# Substitutions in a minibinder against Bacteroidota Lipase 1

Target, Lipase 1: MPNLVLLHGALGHSEIFNSYLNSLSVYFTIHTPLFSGHGDNELPADGISIEKYTHELAEYCTENNLKDVYFLGHSMGGYVALCYAMKHPENVNSIMTLGTKFDWTEEQALKESKMLNPDIILEKIPQYAQLLEKQHGLKWKQLLSAIADLMIDLGKKPPLKDHLASIDTPVQIMVGDKDNMVTLEESAHVYRSLPNAKLAVLPETKHPMDKVRPNLLLNLIKDFWNLS

Starting binder: MLEDIDEEELKKAVKYVIKKYSKRFKKQRKLSKKSKKNNRMLIGVEYFPNLGIYLLLVLEKKKGKQYKEVYLQRDDEDDSFILILVTSEELN

All structures and effects on binding described here are computed predictions, not measurements.

## N39T and F81G

Binder N39, in the first strand, rests against target Y60, and the backbone of binder loop residue F81 hydrogen-bonds to target S19. With N39T and F81G, predicted binding is better.

T39 keeps the contact with target Y60, the G81 backbone bonds to target N18 instead, and binder R24 and R40 gain hydrogen bonds to target T29 and S14. Threonine may suit the strand, or glycine may relax the loop. Both substitutions are carried into the parent sequence, the best design so far, from which the next variant is made.

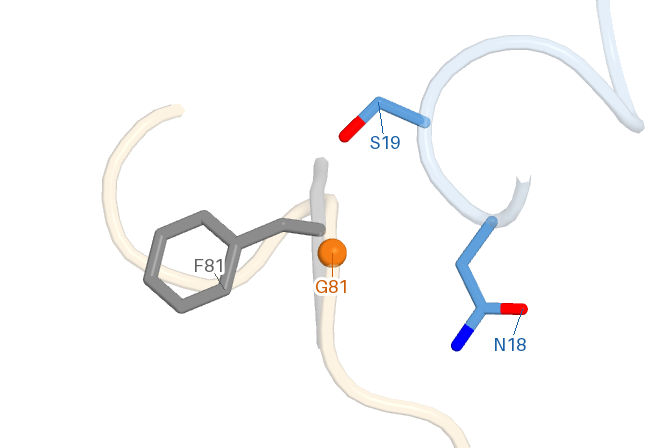
F81G beside target N18 and S19, with the old side chain in gray, the new residue in orange and the target in blue. Here and below, any dashes link polar atoms that lie close in one sampled model; only those that persist from model to model count as bonds in the text.

## Y54R and L56V

In the binder's second strand, Y54 lies against target N22 and L56 against target L21. Predicted binding by the Y54R/L56V variant falls far behind that of the parent sequence.

No reliable bound pose emerges. Trading a ring for a charge while shortening a leucine may strip away the surface that covers this target helix.

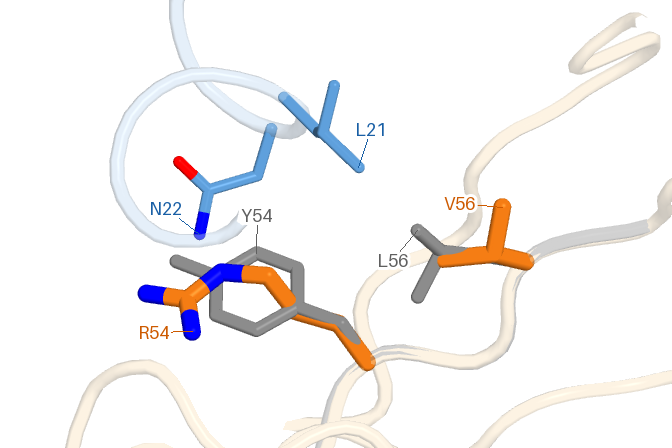
Y54R and L56V laid onto the parent's pose, beside target L21 and N22.

## K63E and L83Y

Binder loop residue K63 only grazes target D40, while L83, in another loop, rests on target N18. The predicted verdict on K63E with L83Y is a severely impaired binder.

The variant cannot be placed with confidence. Glutamate could repel target D40, or tyrosine could be too bulky beside target N18.

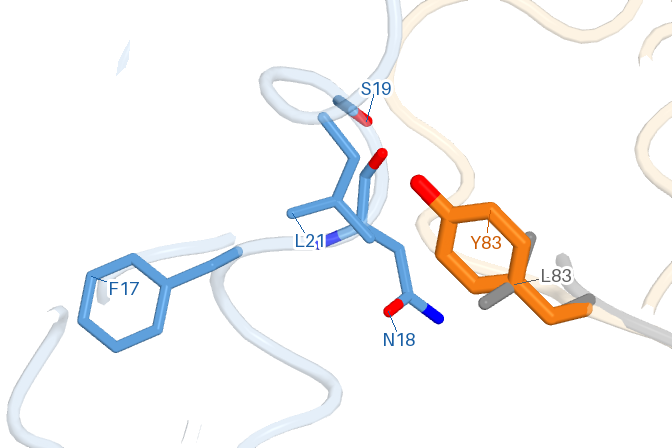
L83Y laid onto the parent's pose, beside target F17, N18, S19 and L21.

## K37N and L83V

Binder loop residue K37 forms a salt bridge with target E59, and binder L83 contacts target N18. Against the parent sequence, K37N with L83V is expected to lose heavily on binding.

Its position on the target is uncertain. Asparagine gives up the charge and valine has less reach than leucine, so either could be responsible.

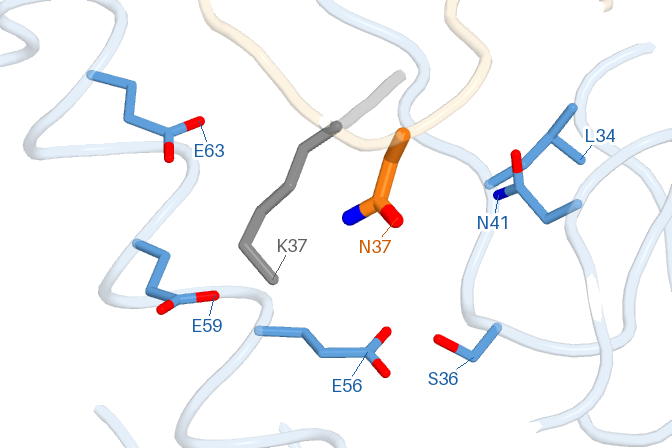
K37N with target L34, S36, N41, E56, E59 and E63.

## S32A and M41E

S32, in the binder's first helix, hydrogen-bonds to target N64, and M41, in its first strand, touches target T29, H31 and N64. With S32A and M41E, modelled binding is far worse.

There is no dependable pose to inspect. Alanine lacks the bonding hydroxyl, and glutamate puts a charge where a nonpolar side chain lay against the target; both are plausible costs.

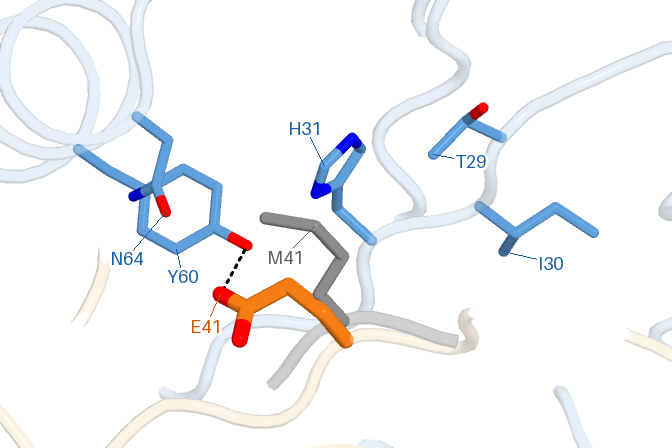
M41E with target T29, I30, H31, Y60 and N64.

## K33H and Y54S

Binder loop residue K33 leans on target E63 and bonds to it backbone to backbone, while binder Y54 covers target N22. Computed binding by the K33H/Y54S variant trails that of the parent sequence by a wide margin.

H33 makes no stable contact, and binder R40 loses hydrogen bonds to target S14 and T32. S54 does hydrogen-bond to target N22, but that may be a poor substitute for a broad ring. Both variants lacking Y54 fare badly, although each carries a second substitution.

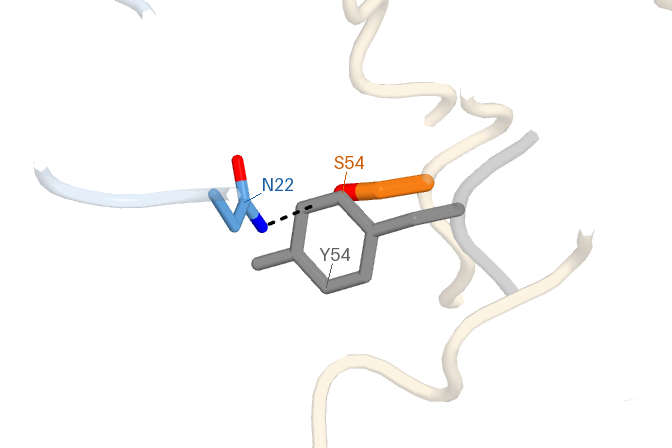
Y54S beside target N22.

## T39L and L83Y

Binder T39 sits against target Y60, and binder L83 against target N18. For T39L with L83Y, the computed verdict is a greatly weakened binder.

No trustworthy pose results. L83Y has now accompanied a large loss twice, suggesting that a rigid ring fits poorly here, though leucine at binder position 39 may also contribute.

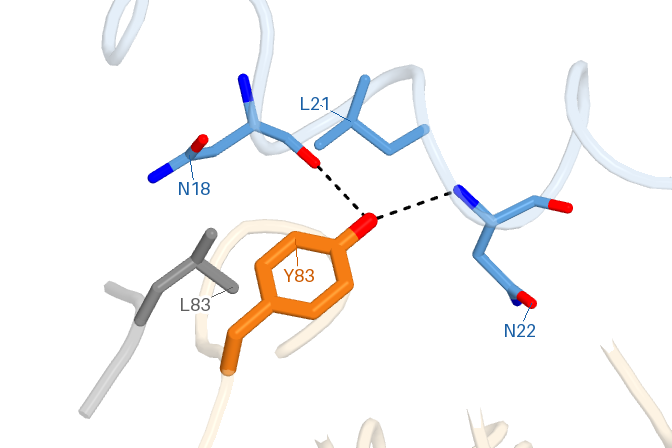
L83Y with target N18, L21 and N22.

## M41I and L42I

Binder M41 touches target T29, H31 and N64. Its neighbor L42 contacts target I30 and pairs with it through the backbone, joining the binder's first strand to a target strand. Against the parent sequence, M41I with L42I is predicted to win on binding by a large margin.

I41 touches only target H31, while I42 keeps its hold on target I30 and also reaches L21 and S25. Binder L31 and S35 gain hydrogen bonds to target N65 and N64. Isoleucine is β-branched and favors strands, so it may steady the pairing while filling space beside the target helix. The two effects cannot be separated, and both substitutions enter the parent sequence.

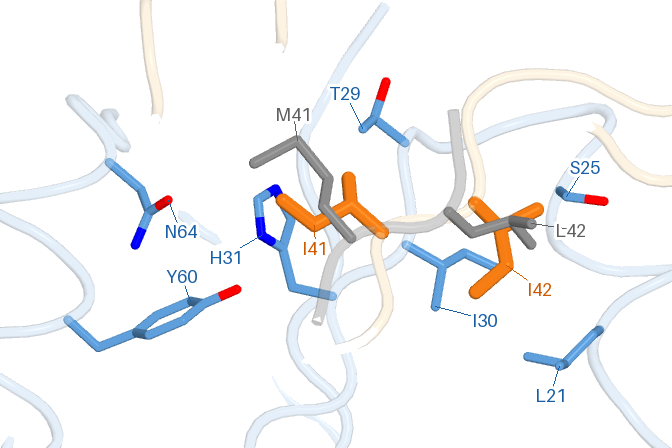
M41I and L42I with target L21, S25, T29, I30, H31, Y60 and N64.

## L31E and V45P

Binder helix residue L31 rests on target N65 and bonds to it through the backbone. V45, in the binder's first strand, meets target N22, S25 and V26. With L31E and V45P, predicted binding is essentially unaffected, and the parent sequence stands.

E31 hydrogen-bonds to target N65, and P45 touches the same residues as valine. A compact nonpolar side chain appears sufficient at position 45.

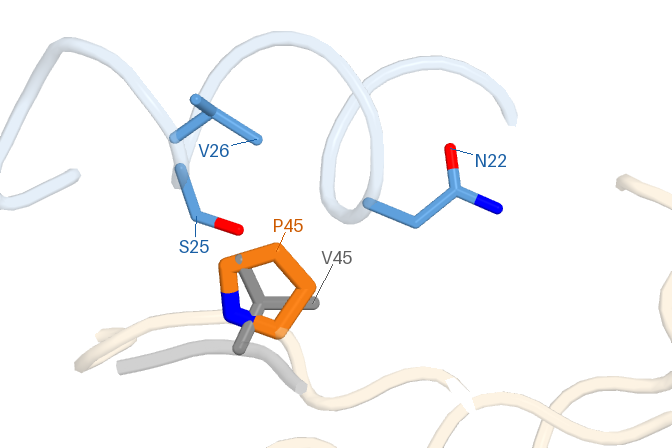
V45P with target N22, S25 and V26.

## S35N and S80P

In the binder's loops, S35 contacts target E63 and hydrogen-bonds to target N64, while S80 merely brushes target N18 and S19. Modelled binding by the S35N/S80P variant resembles that of the parent sequence, which is retained.

N35 preserves serine's contacts and adds target Y60, while P80 stays peripheral. Either small polar residue seems able to supply the bond to target N64.

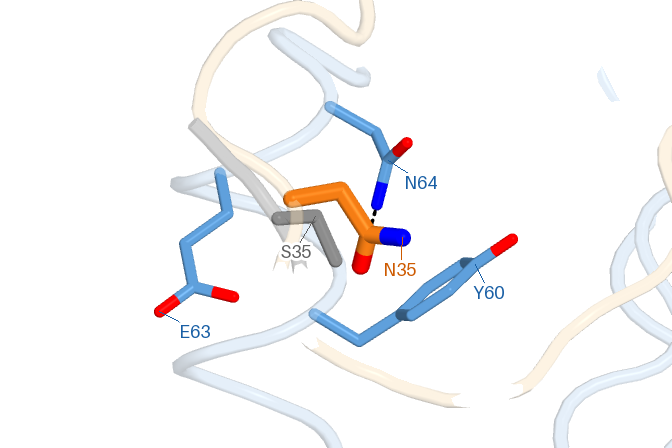
S35N with target Y60, E63 and N64.

## L31T and K63R

Binder L31 engages target N65, and binder K63 now lies against target D40. The predicted verdict on L31T with K63R is an equivalent binder, so neither is kept.

T31 scarcely reaches the target, whereas R63 forms a salt bridge with target D40. The gain and loss may cancel, or both sites may matter little.

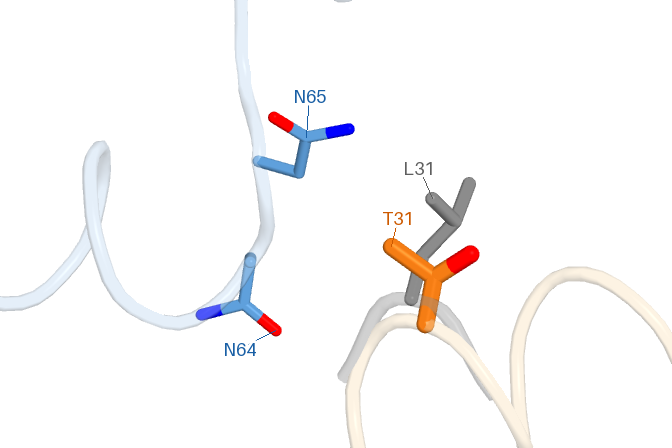
L31T beside target N64 and N65.

## L31Q and K37R

Binder L31 touches target N65, and binder K37 lies along target E59 and Y60, forming a salt bridge with the glutamate. Against the parent sequence, L31Q with K37R likely ties on predicted binding and is not carried forward.

Q31 retains the backbone bond to target N65. R37 stays on target Y60, moves its salt bridge to target E56 and bonds to the backbone of target L34. This acidic helix apparently offers alternative partners of similar value.

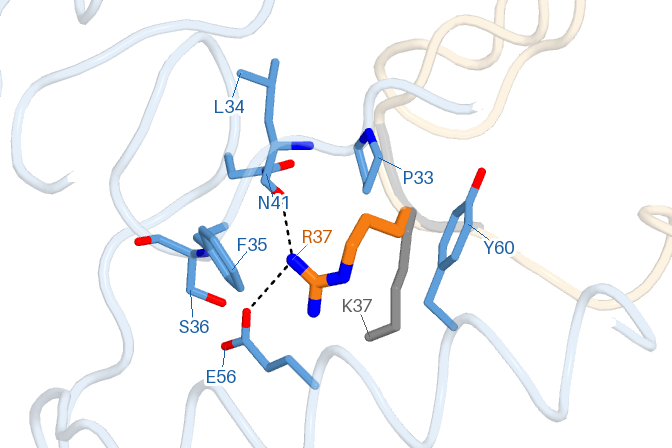
K37R with target P33, L34, F35, S36, N41, E56 and Y60.

## N38G and T39I

Binder loop residue N38 pairs backbones with target L34 and hydrogen-bonds to target N41. Binder T39 touches target P33 and Y60, hydrogen-bonding to the latter. With N38G and T39I, computed binding is worse.

G38 makes only glancing contact, and I39 rests on target Y60 without a hydrogen bond. Isoleucine preserves threonine's branching, so lost polar contacts or glycine's flexibility are the likelier causes.

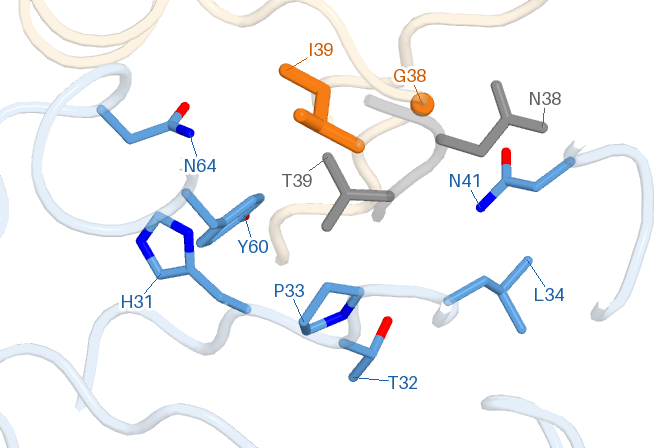
N38G and T39I with target H31, T32, P33, L34, N41, Y60 and N64.

## L31S and T39E

Binder L31 lies on target N65, and binder T39 against target P33 and Y60. Predicted binding by the L31S/T39E variant lags far behind that of the parent sequence.

S31 hardly meets the target. E39 still touches target Y60 but brings its negative charge close to target E63, and binder S35 loses its contacts with target E63 and N64. Because position 31 tolerates other polar residues, repulsion at position 39 is the more probable explanation.

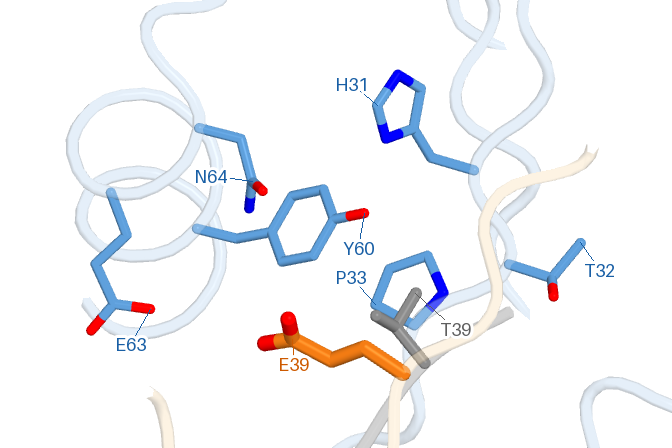
T39E with target H31, T32, P33, Y60, E63 and N64.

## S35N and I42Q

Binder S35 contacts target E63 and N64, and binder I42 fits against target L21, S25 and I30. For S35N with I42Q, the modelled verdict is a comparable binder, leaving the parent sequence unchanged.

N35 adds a backbone bond to target E63. Q42 loses target S25 but keeps L21 and the pairing with I30. Backbone pairing may therefore matter more than branching at position 42, unless N35 masks a loss.

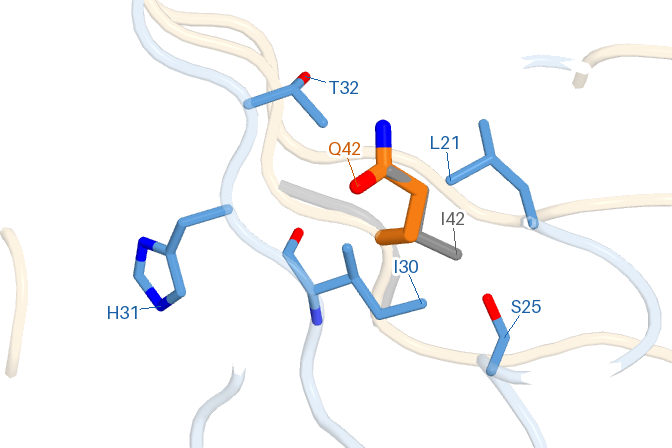
I42Q with target L21, S25, I30, H31 and T32.

## L56F and L83M

Binder L56 touches target L21, and binder L83 touches target N18. Against the parent sequence, L56F with L83M is expected to tie on binding, and neither is adopted.

Both contacts persist, with F56 extending to target N22 and M83 to target L21, but binder I42 and V45 each give up some packing. Flexible methionine may mimic leucine more closely than tyrosine or valine can.

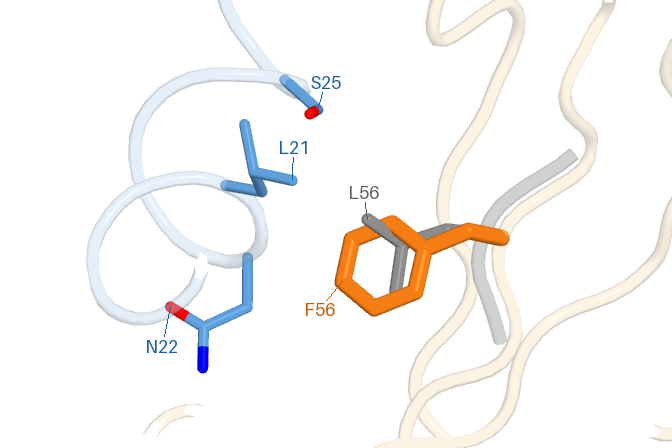
L56F with target L21, N22 and S25.

## K37M and Q73N

Binder K37 pairs its charge with target E59. Q73, in the binder's third strand, hydrogen-bonds to target N22 and the backbone of target N18. With K37M and Q73N, predicted binding is about the same, so the parent sequence remains.

M37 settles against target P33, F35 and Y60, and the shorter N73 keeps the bond to target N22 alone. Nonpolar packing seems able to replace the salt bridge. Asparagine would offer little of either, so the earlier K37N/L83V loss could still stem from either substitution.

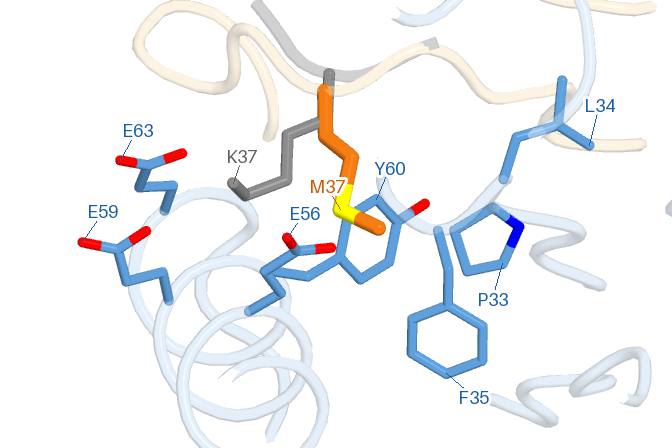
K37M with target P33, L34, F35, E56, E59, Y60 and E63.

## K62Y and G81S

K62, in the binder's second strand, forms a salt bridge with target D40, and binder G81 now only skims target N18 and S19. Computed binding by the K62Y/G81S variant is similar to that of the parent sequence, and neither substitution is kept.

Y62 rests on target D40 and hydrogen-bonds to it, while the S81 backbone bonds to target N18 and S19. A positive charge at position 62 appears dispensable in this setting.

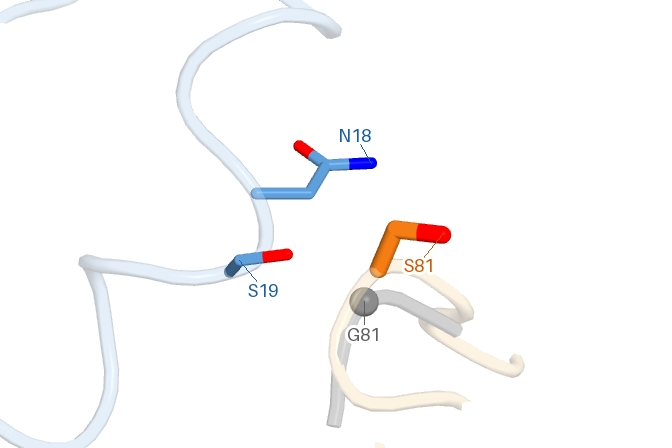
G81S beside target N18 and S19.

## The resulting design and what the target favors

The best design carries N39T, M41I, L42I and F81G, and is predicted to bind far better than the starting binder, with a confidently modelled interface.

Final binder: MLEDIDEEELKKAVKYVIKKYSKRFKKQRKLSKKSKKNTRIIIGVEYFPNLGIYLLLVLEKKKGKQYKEVYLQRDDEDDSGILILVTSEELN

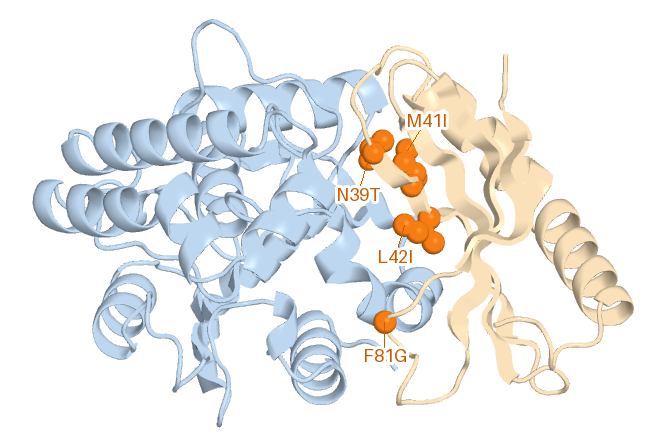
The whole final complex, with the target in pale blue, the binder in pale orange and side chains that differ from the start as orange spheres.

The predictions favor a binder whose residues 38, 40 and 42 pair through the backbone with target L34, T32 and I30. Along this segment they favor asparagine at 38 for target N41, threonine at 39 for target P33 and Y60, and isoleucines at 41 and 42, although glutamine at 42 is tolerated alongside S35N.

Over the target helix from N18 to V26, the favored binder surface has a compact nonpolar residue at 45, tyrosine at 54, leucine or phenylalanine at 56, an amide at 73, and leucine or methionine at 83. Near the target's acidic helix, a small polar residue suits binder position 35 and a long side chain, positive or nonpolar, suits 37. Binder positions 31, 62, 80 and 81 appear more permissive.

The predictions argue against negative charge at binder positions 39 and 41, removing the hydrogen-bonding side chains at 38 and 39, giving up the ring at 54, and tyrosine or valine at 83. Each of these cautions is inferred from paired substitutions.